# Fitting an antibody Fv to an Aeromonas AlpA protein

This site on an AlpA family phage regulatory protein from Aeromonas posed a mixed chemical problem. Tryptophans and prolines lay among charged helical side chains and glycine-containing loops, so a binder had to cover nonpolar surface without leaving polar groups buried and unpaired.

Target sequence: MPKNEARIDSHNLLPAEGYVRAKVLAPMLGIAVVTLWRWAAVGKLPPPVKLSERVTAWRAEDIRKWINAQGQAA

Starting Fv: VH: EVQLVQSGAEVKKPGSSVKVSCKASGYGSNLGNIHWVRQAPGQGLEWIGEIMAVFDRTKYNQKFKDRATLTVDKSTSTAYMELSSLRSEDTAVYYCARAFLLRGFLAMDVWGQGTLVTVSS VL: DIQMTQSPSSVSASVGDRVTITCKASQSVYDELAWYQQKPGKSPKLLIYKIGNRASGVPSRFSDSGSGTDFTLTISSLQPEDFATYFCQQSAYIEYTFGGGTKVEIK

Computed backbone of the complex, before any changes:
């Protein structure tokens, strides 16, 4: 298993409700913003929501479910 | 630590179907995102598909789309792979593997022990 | 889909030898590559992921390099327990694809 720093703590880094934008979500997952958009496009992430013409974000609940559905380092 | 335990070896005739099970057990034993991979004797690894029950999503290798069916039973933490219209070239070891989220990467870190399916007349 | 071309298909080597295995992708997979080790009759075991990240318990003699389309796994000083088959795997695009494997055999 990877070291403790590889673990993602969704409870401390995500709002309980609302949305998270790419510039916040990408560093939380340890990836570049361009990688985050690529993951979304190929279906590795939950689909984002278009909140307005220029704003696309993820539901915090969807990201939390997604993180919790994967295996986690002990 | 989570473990994936698969059903036993099977011998099948051409034209029949096989259903392989993959049970998650141990601490943190939800299924998560389960991948299925096969390996014919002396050959490499071939991805069949994945299932993520939380989002009711399946994805299949196009080669298997019409013959493979991935399902889950959440109440027993068991994933299933069914392959129909079996042929001799479907003889392989079938593995399930659980996706594991690491910072910056999704990996197949936990694998079942494999299930040998032999298709012969 | 993305073809992963792995070479050589086999290598005969002695304990202590440096072994290099290459993997070429048909298009860029960025750094979304993993290496697996498989011993006969056993499941694949994750070895290295995302270029330079060894899985837990993997000795430091295993390293990798590359990005985009060209990737290399190196075993700096081959040990008896390293005789196995090695596979690369891309996860940048679904469907996921594996290289054909490299069997490392004792000389």

The structures and binding effects below, however plausible, were all predicted rather than measured. Numbering is sequential along each chain, and binder residues are marked heavy or light. Each variant was compared with the baseline, the best design up to that point.

## The CDR3 loops

Light Y96D, in CDR-L3, was predicted to strengthen binding and became the baseline. The tyrosine had only grazed target K44, and the aspartate made no lasting contact. Elsewhere, heavy R57 settled against target P47 and heavy K59 gained a hydrogen bond to the target V42 backbone, so the benefit may have been indirect.

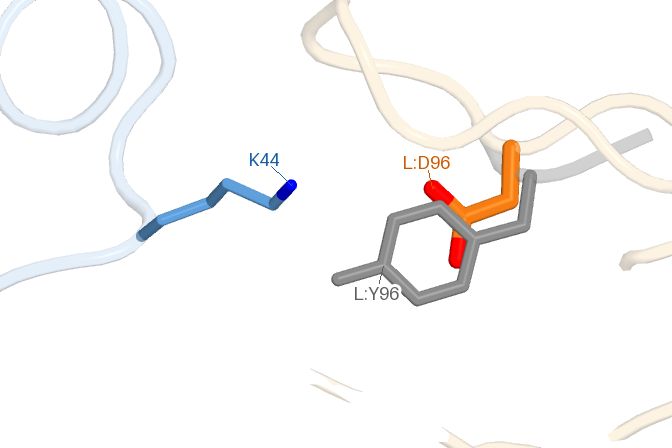
Light Y96D beside target K44, with the old side chain gray, the new one orange and target residues blue. Only one of the repeated predictions is pictured each time, with dashes for its possible hydrogen bonds; a bond that most other predictions lack is treated as absent in the text.

Heavy A99T, in CDR-H3, scored above the baseline and was carried forward. Threonine added a hydroxyl and some bulk, but both residues merely brushed target Q70, so the contacts at this stage did not explain the gain.

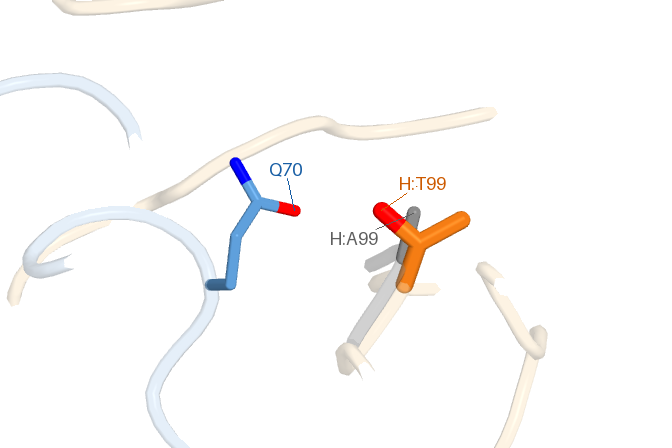
Heavy A99T beside target Q70.

## Around target R38 and V42

With heavy K59L, in CDR-H2, predicted affinity was far lower. Leucine could not replace the lysine's hydrogen bond to the target V42 backbone and hardly reached target V42 and G43. The salt bridge from light E32 to target K44 also disappeared. These losses probably outweighed the contacts gained elsewhere, including a hydrogen bond from heavy T99 to target Q70.

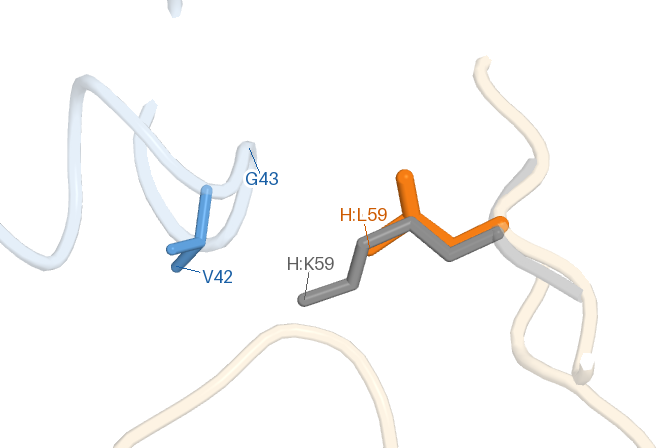
Heavy K59L near target V42 and G43, with the old binder superimposed on the new pose.

Light I94R, in CDR-L3, scored about level with the baseline and was not kept. Isoleucine had rested against target V42, whereas arginine skimmed target A41, V42 and G43. That small hydrophobic contact seemed dispensable.

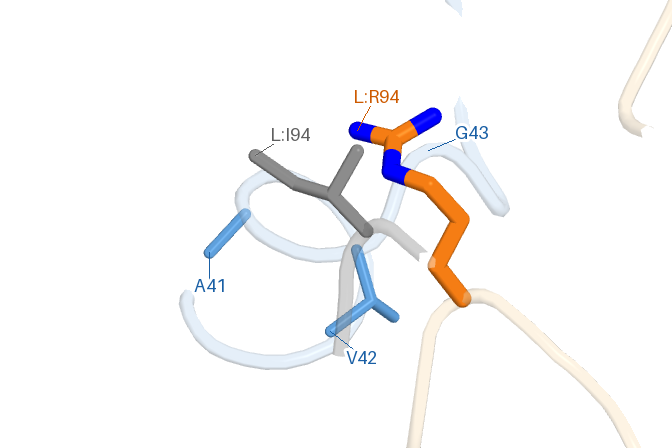
Light I94R alongside target A41, V42 and G43.

Light Y30W, in CDR-L1, left predicted affinity essentially unchanged, so tyrosine stayed. Both rings lay against target R38, a common pairing of aromatic and positively charged groups. The larger ring found no new partner, and heavy L101 lost its packing with target Q70.

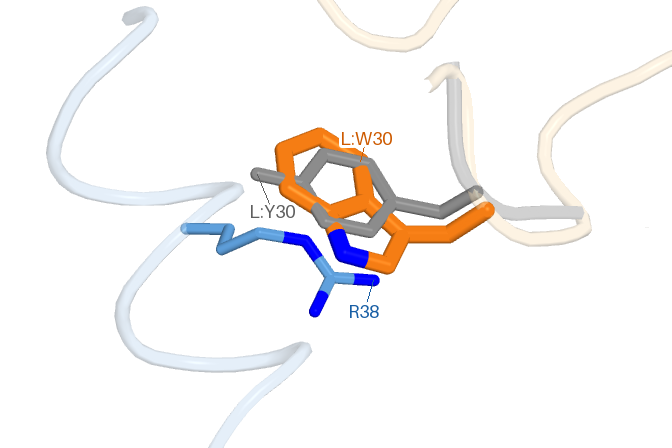
Light Y30W next to target R38.

## CDR-H2 against target K65 and W66

Heavy V54L was inferior by the score and was dropped. Valine and leucine both contacted target K65, leaving the decline unexplained, although the shorter valine may have fitted better.

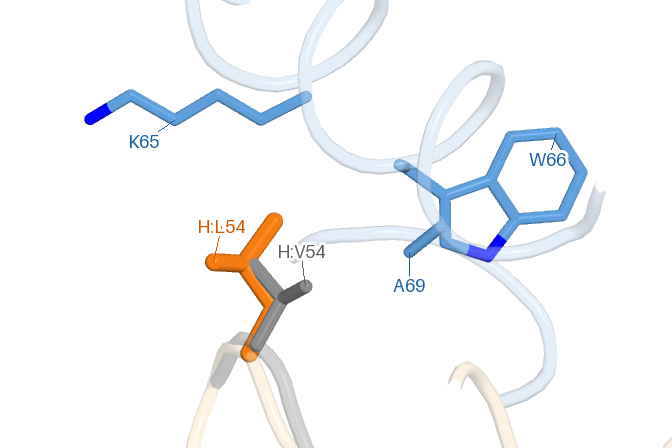
Heavy V54L with target K65, W66 and A69.

Heavy M52Y was predicted to weaken binding. Methionine had touched both target K44 and W66, while tyrosine kept only the lysine contact. A flexible chain probably reached the tryptophan more easily than a rigid ring, and new packing between heavy R57 and target G43 did not compensate.

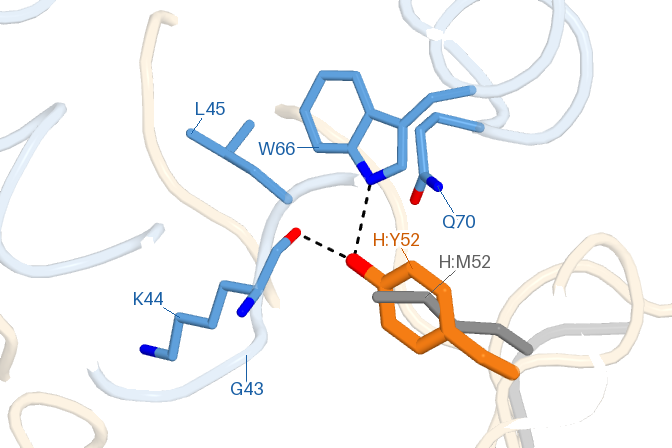
Heavy M52Y among target G43, K44, L45, W66 and Q70.

Heavy F55Y scored below the baseline. The ring stayed against target P46 and W66, but packing with target D62 gave way to a hydrogen bond to its backbone. Meanwhile, heavy R57 lost its bond to the target L45 backbone. The new bond may not have repaid that loss and the cost of stripping water from the hydroxyl.

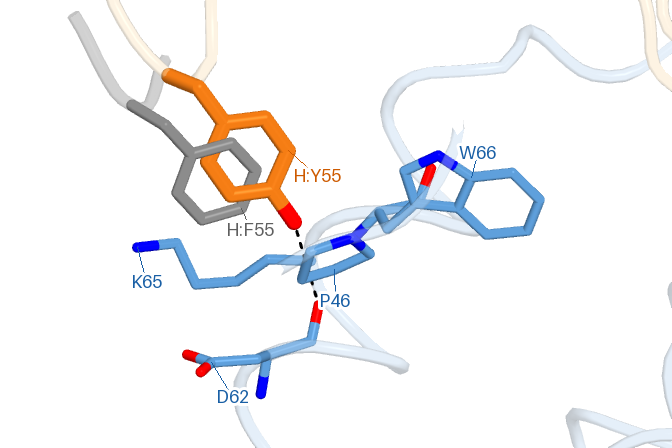
Heavy F55Y with target P46, D62, K65 and W66.

## The target's C-terminal helix and K44 loop

Heavy G32Y, in CDR-H1, gave higher predicted affinity and joined the baseline. Glycine had scarcely met target A69, whereas tyrosine supplied a broad face against target Q70. Heavy N30 and N33 gained hydrogen bonds to the backbones of target N68 and A69, respectively, and heavy F55 reached target K65. Heavy R98 lost its bond to the target A69 backbone and heavy L101 its contact with target W39, but closer seating of CDR-H1 apparently mattered more.

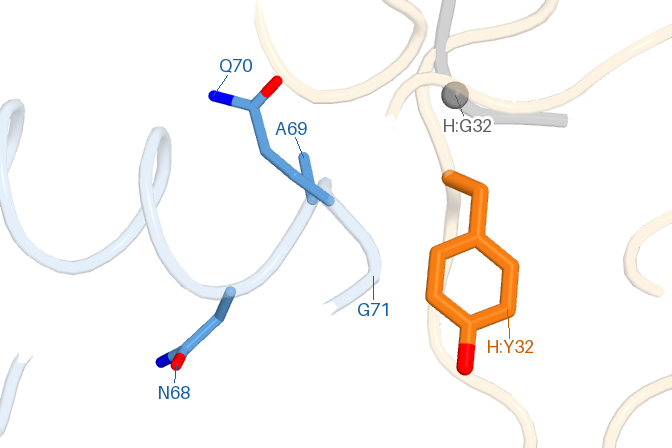
Heavy G32Y beside target N68, A69, Q70 and G71.

Light S91F, in CDR-L3, was inferior to this new baseline by the score. Its hydrogen bond to target K44 used the binder's backbone and survived, but the ring added no contact. Heavy L102 and R103 picked up target A6, while heavy F55 lost target K65 and heavy L101 lost target Q72. The extra bulk may have shifted neighboring loops.

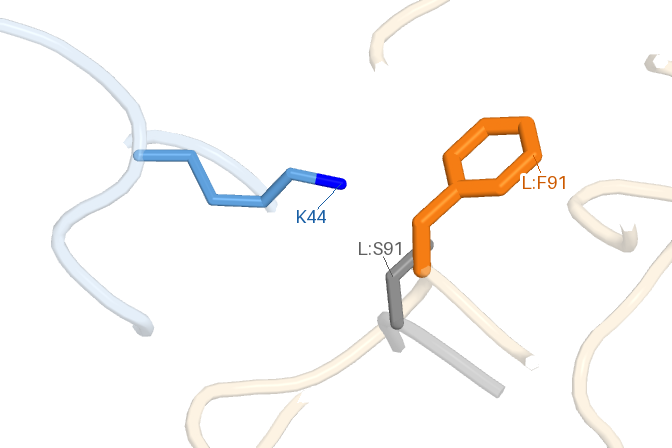
Light S91F next to target K44.

Heavy F55Y, retried with heavy Y32 present, was predicted to weaken binding greatly. Phenylalanine had spanned target P46, D62, K65 and W66, of which tyrosine retained only P46. Heavy L101 also lost target Q72. Both tests suggested that this patch accommodated a hydroxyl poorly.

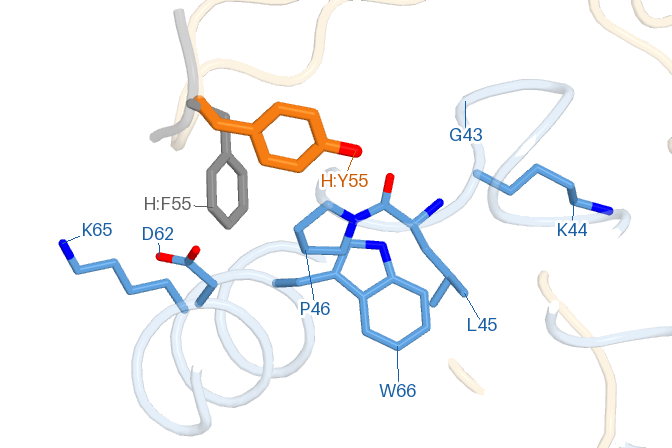
Heavy F55Y with target G43 through P46, D62, K65 and W66.

For heavy L31Q, in CDR-H1, predicted affinity was lower. Neither side chain did more than graze target A69, yet the hydrogen bonds from heavy N30 and N33 vanished, along with the packing of heavy Y32 against target Q70. Contacts gained by heavy M52 and L106 did not make up for this. Leucine may have supported the loop's binding shape.

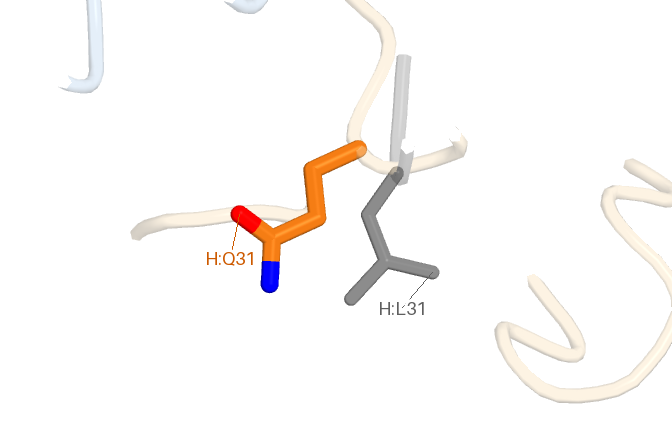
Heavy L31Q, with no target residue near enough to be drawn.

## Along CDR-H3

Heavy T99V scored below the baseline. By now, threonine both packed against and hydrogen-bonded to target Q70. Valine lost both interactions, keeping only the backbone bond to target G71, while light S56 gained a contact with target M1. Since threonine and valine are similar in shape, the comparison pointed to the hydroxyl as the useful feature.

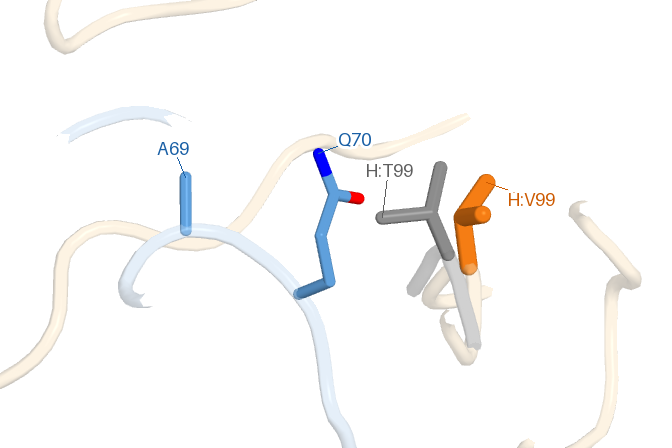
Heavy T99V beside target A69 and Q70.

Heavy R103L made little difference to the score and was not adopted. Leucine lost the contact with target G30 but preserved the packing and backbone hydrogen bond with target N4, neither of which appeared to need a positive charge.

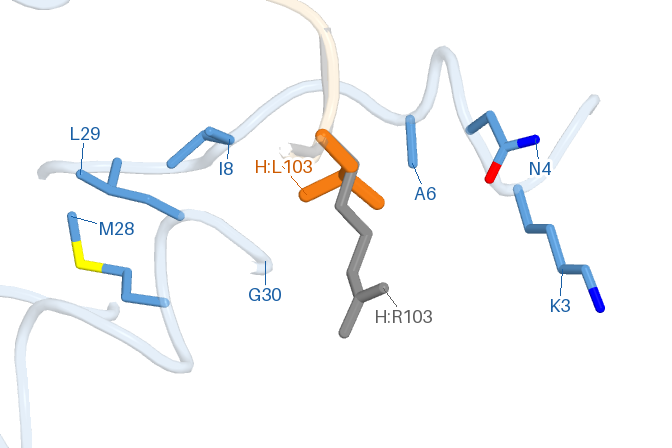
Heavy R103L among target residues including N4, A6, L29 and G30.

## Beside target R38 and P47

Light Y30F was predicted to leave binding much as it was, and the baseline stood. Phenylalanine lay against target R38 just as tyrosine and tryptophan had, suggesting that any of these rings would serve.

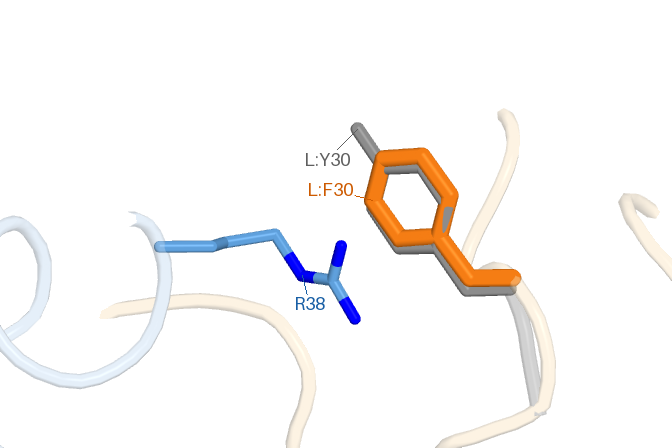
Light Y30F next to target R38.

Heavy R57L, in CDR-H2, scored on a par with the baseline, so arginine remained. A hydrogen bond to the target L45 backbone was exchanged for packing against target P47, and heavy F55 lost target K65. The nonpolar contact with proline may have roughly balanced those losses.

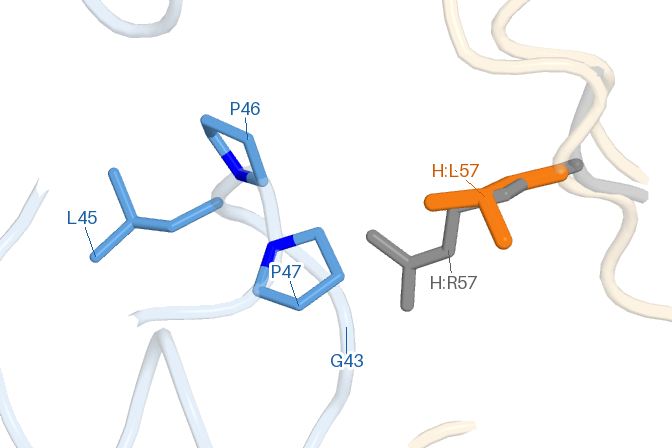
Heavy R57L with target G43, L45, P46 and P47.

## The interface as a whole

The best design combined heavy G32Y/A99T with light Y96D. It scored far above the starting Fv, and its interface was predicted with confidence.

Final Fv: VH: EVQLVQSGAEVKKPGSSVKVSCKASGYGSNLYNIHWVRQAPGQGLEWIGEIMAVFDRTKYNQKFKDRATLTVDKSTSTAYMELSSLRSEDTAVYYCARTFLLRGFLAMDVWGQGTLVTVSS VL: DIQMTQSPSSVSASVGDRVTITCKASQSVYDELAWYQQKPGKSPKLLIYKIGNRASGVPSRFSDSGSGTDFTLTISSLQPEDFATYFCQQSAYIEDTFGGGTKVEIK

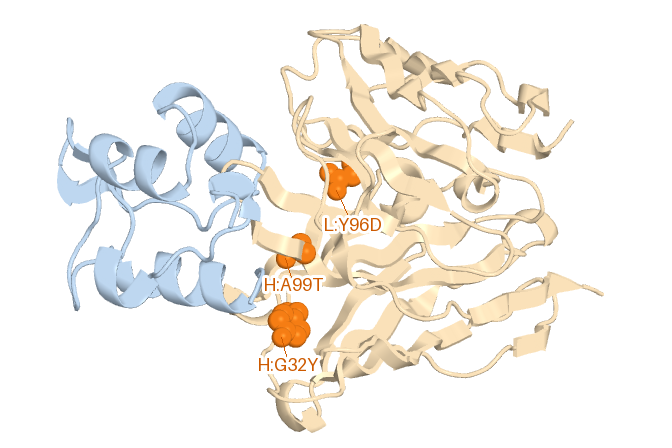
The final complex, with the target pale blue, the binder pale orange and the side chains that differ from the start as orange spheres.

The predictions favored a binder that covered target W66 with nonpolar side chains and hydrogen-bonded to the surrounding backbone. Heavy F55, L101 and L106 provided that cover, heavy K59 reached the target V42 backbone, and light E32 formed salt bridges with target R38 and K44. Of these, only heavy F55 and K59 were tested by mutation. Around target Q70, the preferred combination was an aromatic ring at heavy 32 and a small hydroxyl-bearing residue at heavy 99, with leucine retained at heavy 31. Aspartate was favored over tyrosine at light 96 despite making no steady contact.

Light 30 accepted each aromatic residue tried, and light 94, heavy 57 and heavy 103 tolerated their substitutions without benefit. The predictions argued most strongly against removing the hydrogen-bond donor at heavy 59 or adding a hydroxyl at heavy 55, and also disfavored extra bulk at heavy 52, heavy 54 and light 91.